Biochemist: The target is an FHA domain-containing protein from Halobacteriovorax, possibly just one domain of it: MIILDVLESHNPFLLGPHKNYGNMISIGKAKRHNISDSNLEVFNLNVANDKLYIENKKKNVFYKINGKKISGKKSLSIGDQFSYLDFHFKVVDFQYSHIDPITDTESLYSKRIEECPELESIFSHIEQEFIHLERIKYNEE

The starting binder is a nanobody, numbered sequentially along its chain: QVQLQESGGGLVQAGGSLRLSCAASGSFGIFEGMGWYRQAPGKQREFVAISWIPDPTYAGSVKGRFTISRDNAKNTVYLQMNSLEPEDTAVYYCNVELNGRWYWGQGTQVTVSA

Structure prediction before any mutation:
């Protein structure tokens, strides 16, 4: 579980707390990221060995931790702040999950499909409805 | 548009209690998160509490003293503040999460006298 607080953002709708129940939270440009804005670069926060890490995948991207210029991978503690451009984040809380909800969901999904192949068609239909709803949302003014 | 109205702020003596309320209007959905922030003079805005399913999250400085609750039928979030201390003096802002976006109230002043 990871909770980040967006303290500053040019996008006022991002201001506030953001939670993920798994051992990772993603920041970036794409809508698939947990915190998404067109001005963000990709930052992944991961809980491993009861520690929180932040990593940027591009070596020539710089950010700040507690006002210090950083690149690449670094550890964070509760209460630490990191920033990129006009985005400012605070680590509110994190806890290592012994059961990764994403990994367990994928494992459970695969097991259920093996036990009952008819479920694959049901889940595929649900997925297609979700994609359709996203297309409607994307095309709205 | 979501509109937020905070109430219940005021002046209280140290050791006293206050209950803040925030009513949300202009929404046709269920809010995913409802919470409270505060900002003291000359300080950065500070997380206080958030109500998400399954459990609320509190800032360490208020844990055990403050309780967040919500009434989804009224689109209202509450903050019960007990054992108030002068360092709890701040403008308290409510916020709500709808469709992945956070909306903010105008704030209510809480002043705790020694």
């Amino acid at each position: 579980m990871i909770i980040l607080d967006v303290l500053e953002s040019h996008n006022p709708f991002l201001l506030g707390p953001h939670k993920n129940y798994g051992n990772m939270i993603s920041i970036g440009k794409a809508k698939r990221h947990n915190i998404s804005d067109s001005n963000l670069e990709v930052f992944n926060l991961n809980v491993a060995n009861d520690k929180l890490y932040i990593e940027n995948k591009k070596k020539n991207v710089f950010y700040k931790i507690n006002g210090k210029k950083i690149s690449g991978k670094k550890s964070l503690s509760i209460g630490d702040q990191f920033s990129y451009l006009d985005f400012h984040f605070k680590v509110v809380d994190f806890q290592y999950s012994h059961i990764d909800p994403i990994t367990d969901t994928e494992s459970l999904y695969s097991k259920r499909i093996e036990e009952c192949p008819e479920l694959e068609s049901i889940f595929s239909h649900i997925e297609q409805e979700f994609i359709h709803l996203e297309r409607i949302k994307y095309n709205e003014e | 548009q979501v509109q937020l109205q905070e109430s219940g702020g005021g002046l209280v003596q140290a050791g006293g209690s206050l209950r803040l309320s925030c009513a949300a209007s202009g929404s046709f959905g269920i809010f995913e998160g409802m919470g409270w922030y505060r900002q003291a003079p000359g300080k950065q805005r500070e997380f206080v509490a958030i109500s998400w399913i399954p459990d609320p999250t509190y800032a360490g400085s208020v844990k055990g003293r403050f309780t967040i609750s919500r009434d989804n039928a009224k689109n209202t979030v509450y903050l019960q503040m007990n054992s108030l201390e002068p360092e709890d003096t701040a403008v308290y802002y409510c916020n709500v999460e709808l469709n992945g976006r956070w909306y903010w109230g105008q704030g209510t002043q809480v002043t705790v006298s020694a």

How does it sit?

Structural biologist: Every structure and outcome here is a computed prediction, with no laboratory measurement behind it. The binder's CDR3 lies along target residues F13 to P17, while CDR2 meets target I3, P17, K19 and Y21. Its framework residues Y37, Q44, R45 and W104 hydrogen-bond to target D5, Q81 and the backbones of L7 and L15, respectively.

Biochemist: The first trial is G100D+R101L+W102F, in CDR3. Binder G100 grazes target F13, R101 packs against it, and W102 covers L15 to P17, hydrogen-bonding to the F13 and P17 backbones. Does binding survive intact?

Structural biologist: No, predicted binding weakens sharply, leaving no reliable pose. Phenylalanine lacks tryptophan's ring NH, which may matter, but the three mutations cannot be separated.

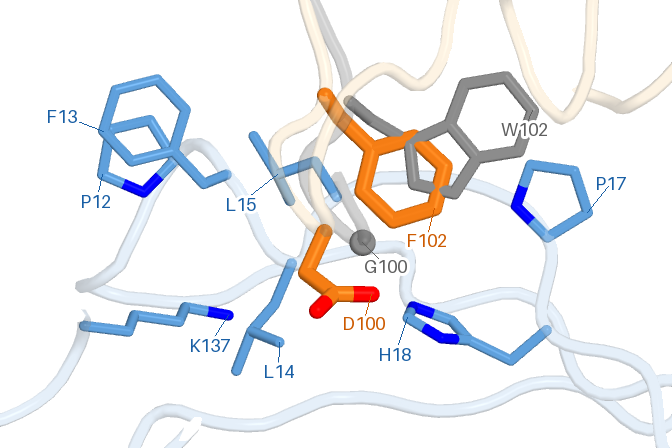
W102F and G100D are overlaid near target F13 and P17, with old side chains gray, new ones orange and target residues blue. The close-ups each come from a single predicted structure, whose polar contacts are dashed; the text follows the consensus of the predictions, so the two can differ.

Biochemist: Binder E32, in CDR1, has no steady contact. After E32S, does the binder attach better?

Structural biologist: Yes, it is predicted to, and this becomes the baseline. S32 makes no steady contact either, but the pose shifts and binder I53 gains a backbone hydrogen bond to target K19. The benefit appears indirect.

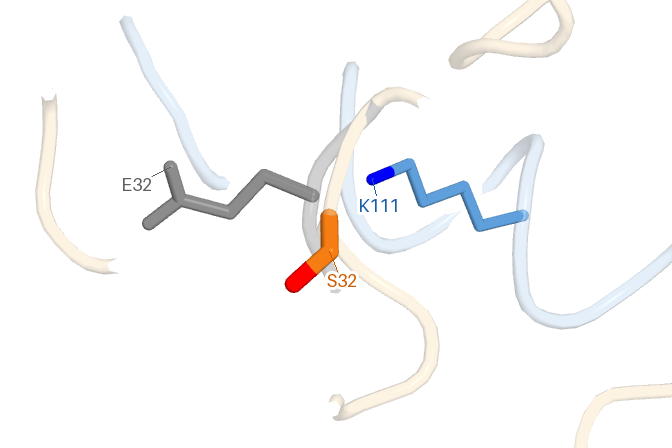
E32S is shown with target K111.

Biochemist: Would I30Y+S32D+P56N tighten or loosen the grip? None of these CDR1 and CDR2 residues steadily touches the target.

Structural biologist: Loosen it, the prediction says. Binder Y30 packs against target L119 and I122, and binder D55 forms a salt bridge with target K19, but I53 loses its backbone bonds to K19 and Y21. The new contacts apparently fail to compensate.

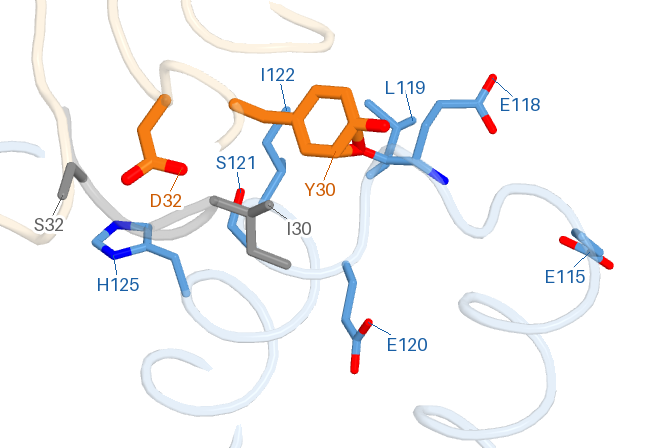
I30Y and S32D are shown with target L119 and I122.

Biochemist: True or false: I30M alone, at that non-contacting CDR1 position, would boost affinity.

Structural biologist: False; predicted affinity goes down. M30 finds no partner, and the shifted pose loses binder I53's bond to target K19. Isoleucine may help shape the loop, though the contacts cannot establish that.

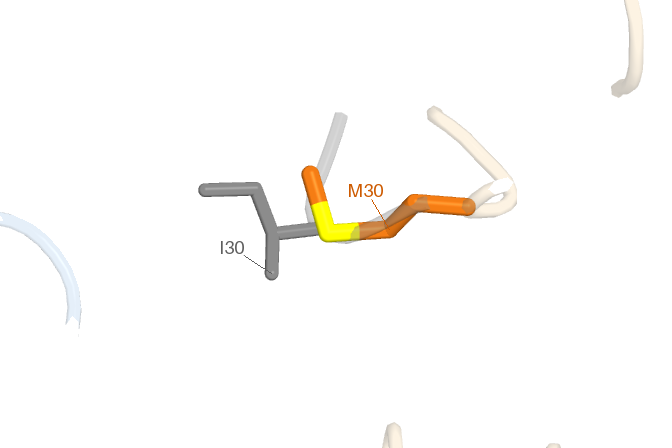
I30M is shown with no target residue close enough to draw.

Biochemist: Next is I53G+P54G+R101I. Binder I53 bonds through its backbone to target K19 and Y21, P54 brushes both, and R101 rests on F13. Does binding rise?

Structural biologist: No, it falls in the model. The glycines only skim target R112 and E115. Binder I101 still meets F13 and T57 gains target D93, but W102 loses its F13 bond and L15 packing, and Y103 leaves F13. Adjacent glycines may make CDR2 too flexible.

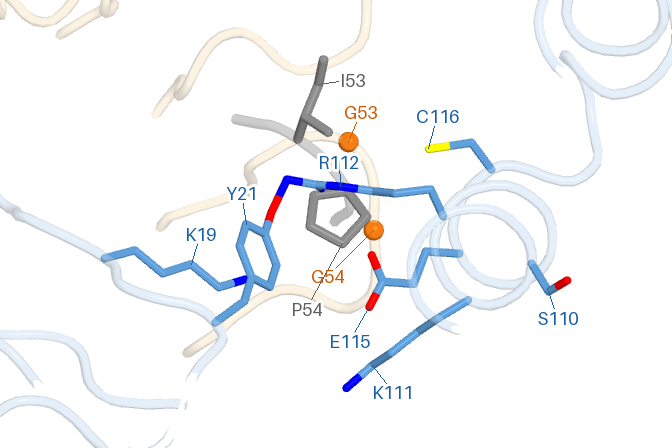
I53G and P54G are shown with target K19, Y21, R112 and E115.

Biochemist: Binder F31 has no steady contact, while R101 and Y103 both lean on target F13. With F31L+R101P+Y103D, does binding go down?

Structural biologist: Yes, predicted binding drops steeply, with no dependable pose. Proline constrains the backbone and aspartate puts charge beside an aromatic ring, so either could disturb the F13 site.

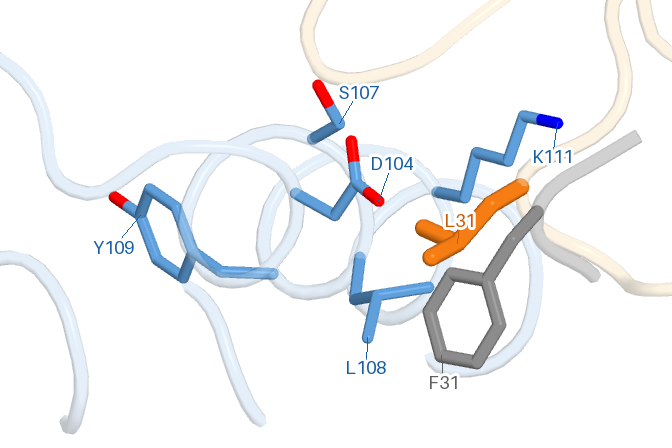
F31L is overlaid near target L108 and Y109.

Biochemist: Does binding survive S32N+S51L+R101Y? Neither binder serine has a steady contact, and R101 lies against target F13.

Structural biologist: No, it is predicted to weaken greatly, and no pose is convincing. Added bulk could distort the loops, but I cannot single out a mutation.

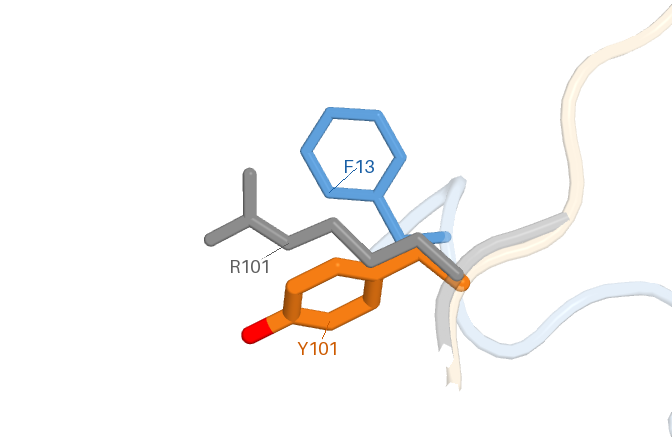
R101Y is overlaid near target F13.

Biochemist: Binder P54 lightly touches target K19 and Y21, and E97, in CDR3, has no steady partner. Does P54V+E97K attach better?

Structural biologist: No, far less well in the prediction, without a trustworthy pose. Both variants replacing P54 fare worse, so its rigidity may support CDR2, though neither changes it alone.

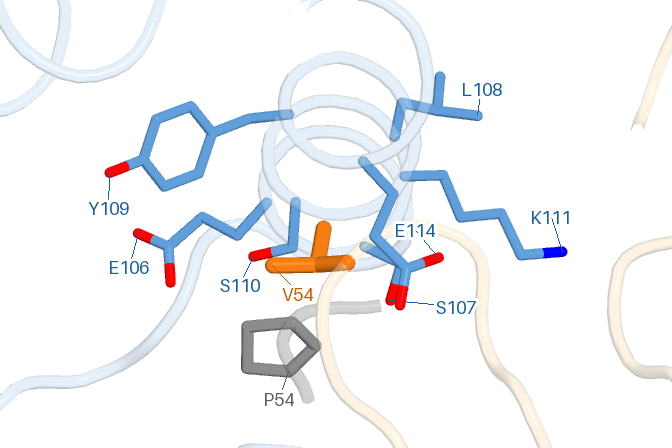
P54V is overlaid near target Y109 and S110.

Biochemist: Would I50Y+I53T+G100D tighten or loosen the grip? Binder I50 packs against target P17, I53 bonds to K19 and Y21, and G100 grazes F13.

Structural biologist: Tighten it, by prediction, so all three join the baseline. Y50 keeps P17, while T53 only brushes Y21 and D100 only brushes F13. In the shifted pose, binder F47 reaches P17, N95 hydrogen-bonds to the target's L15 backbone, and W102 packs against F13. Aromatic rings pack well against proline, which may favor Y50, but the credit is shared.

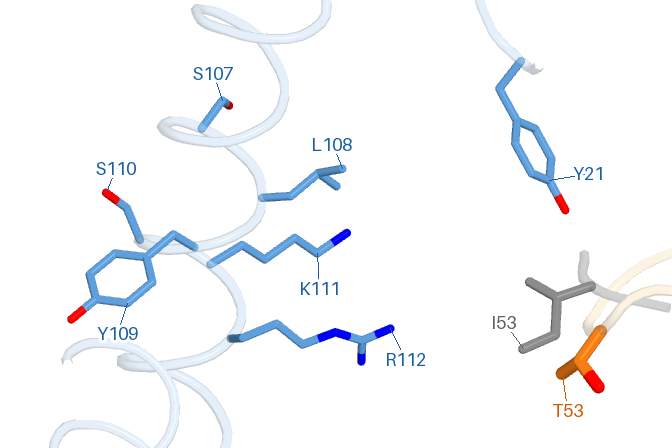
I53T is shown with target Y21 and S107 to R112.

Biochemist: Binder T57 contacts target I3, and W102 now spans F13 to H18, keeping its hydrogen bonds. True or false: T57I+W102V would boost affinity.

Structural biologist: False; computed affinity plunges, and no pose is reliable. Valine is probably too small to cover that stretch, although T57I may contribute.

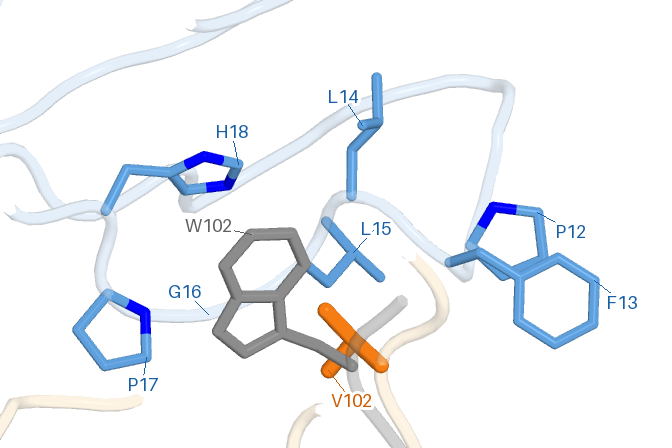
W102V is overlaid near target P12 to H18.

Biochemist: Binder Y50 sits against target P17. Does binding rise with Y50W?

Structural biologist: No, it falls heavily in the model, with no credible pose. This mutation stands alone, suggesting that the space beside P17 accommodates isoleucine or tyrosine but not the wider tryptophan.

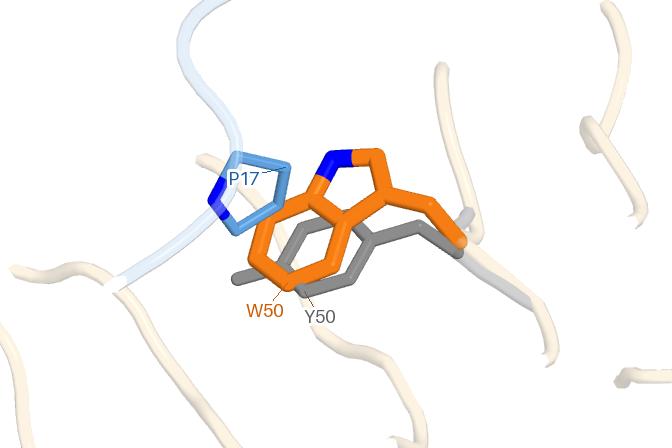
Y50W is overlaid near target P17.

Biochemist: With R101L+W102L, does binding go down? Binder R101 packs against target F13, and W102 lies along F13 to H18.

Structural biologist: Yes, predicted binding goes far down. L101 still meets F13, and L102 keeps the backbone bond to F13 and packing from L15 to H18. But L102 lacks the F13 and L14 packing and the P17 hydrogen bond, while binder F47 loses P17 and N95 loses L15. Tryptophan's breadth and ring NH probably both count.

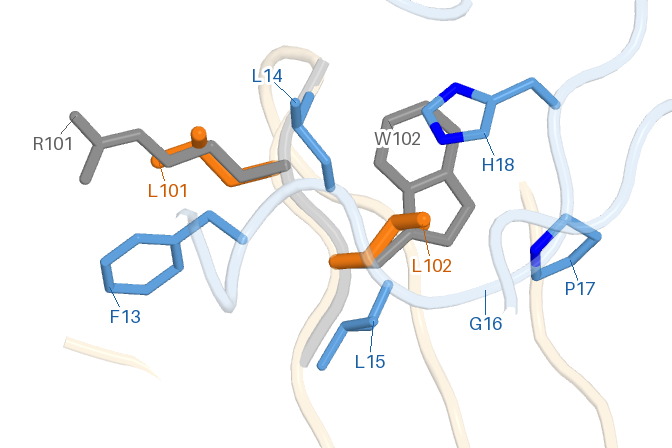
W102L and R101L are shown with target F13 to H18.

Biochemist: In CDR3, binder E97 now skims target P17, and N99 has no steady contact. Does binding survive E97K+N99R?

Structural biologist: Yes, and it is predicted to improve, giving a new baseline. K97 has no steady partner, R99 brushes target E120, and binder T53 gains a backbone bond to target K19. Positive charge may suit the acidic E120, though no salt bridge appears. E97K's earlier poor showing may therefore reflect P54V or the older baseline.

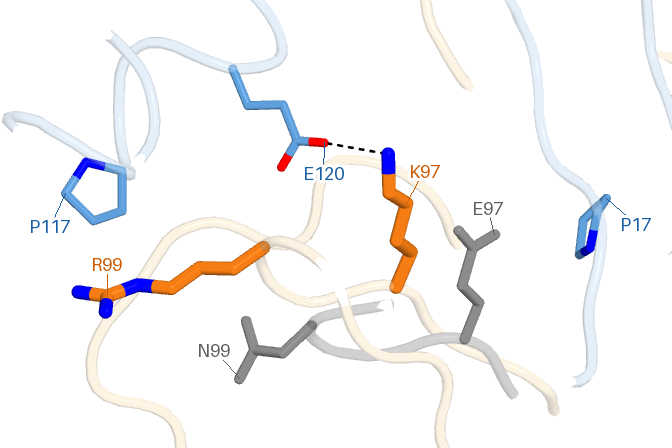
N99R and E97K are shown with target P17, P117 and E120.

Biochemist: Binder D55 grazes target K19, N95 bonds to the L15 backbone, and K97 has no steady contact. Does D55R+N95M+K97P attach better?

Structural biologist: No, much less well as modelled, with no dependable pose. Methionine cannot replace asparagine's hydrogen bonding, arginine could repel K19, and proline could distort CDR3. Any might be responsible.

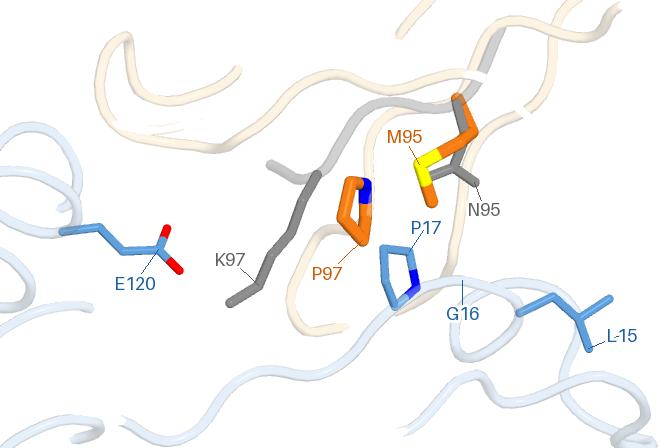
N95M and K97P are overlaid near target L15 and E120.

Biochemist: Would D55I+R99F tighten or loosen the grip? Binder D55 and R99 lightly touch target K19 and E120, respectively.

Structural biologist: Loosen it greatly, the model says, and no pose is convincing. Both mutations put hydrophobic groups where opposite charges sat near each other, so even these glancing contacts may matter.

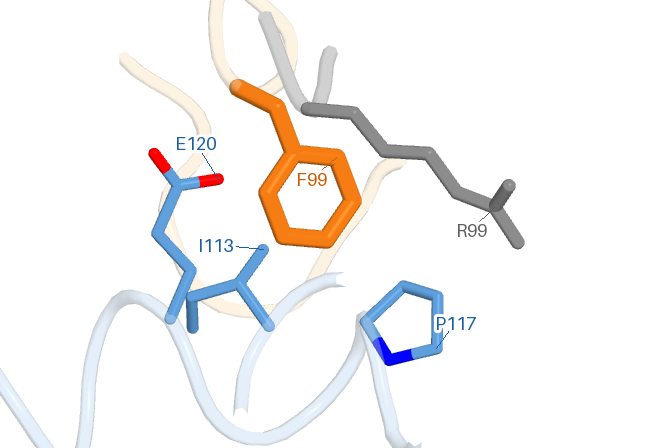
R99F is overlaid near target P117 and E120.

Biochemist: Binder Y50 packs against target P17, and K97 lacks a steady partner. True or false: Y50W+K97H would boost affinity.

Structural biologist: False; predicted affinity drops sharply, without a reliable pose. Y50W does that by itself, so we learn little about histidine beyond its offering no rescue.

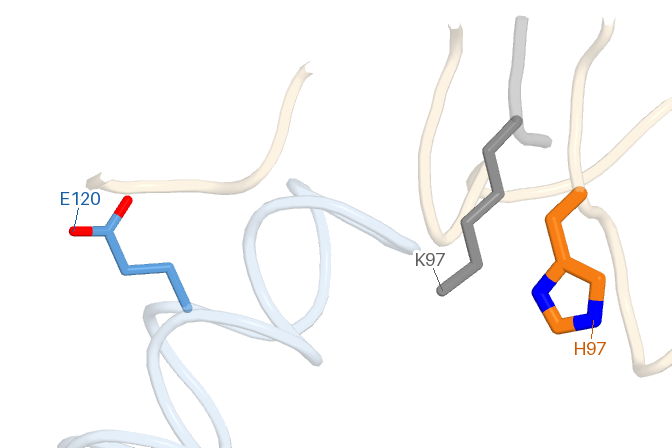
K97H is shown with target E120.

Biochemist: Which design is best overall?

Structural biologist: The one carrying E32S+I50Y+I53T+E97K+N99R+G100D. Its predicted binding is far better than the start's, and its modelled interface is confident: QVQLQESGGGLVQAGGSLRLSCAASGSFGIFSGMGWYRQAPGKQREFVAYSWTPDPTYAGSVKGRFTISRDNAKNTVYLQMNSLEPEDTAVYYCNVKLRDRWYWGQGTQVTVSA

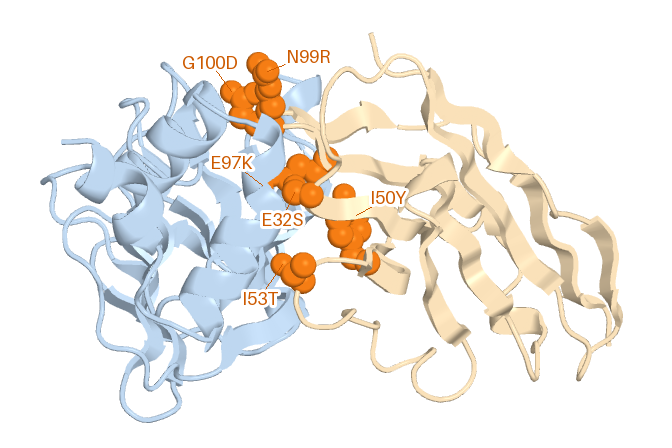
The final complex has the target pale blue, the binder pale orange and the changed side chains as orange spheres.

Biochemist: What does this target want from a binder?

Structural biologist: The predictions favor aromatic cover over target F13 to H18. Binder W102 spans that stretch, R101 and Y103 pack against F13, and N95 and W104 bond to the L15 backbone. Target P17 is surrounded by binder Y37, F47, Y50, W52 and W102.

In CDR2, W52 and T57 cover target I3, and T53 bonds to K19 and Y21. The framework keeps its hydrogen bonds from Y37, Q44 and R45. At the binder's edges, the predictions favor serine at 32, isoleucine at 30 and, more tentatively, aspartate at 55 and positive charge at 97 and 99.

They clearly disfavor tryptophan at 50. They also argue against shrinking W102 or replacing R101, P54 or N95, although those mutations always come with others.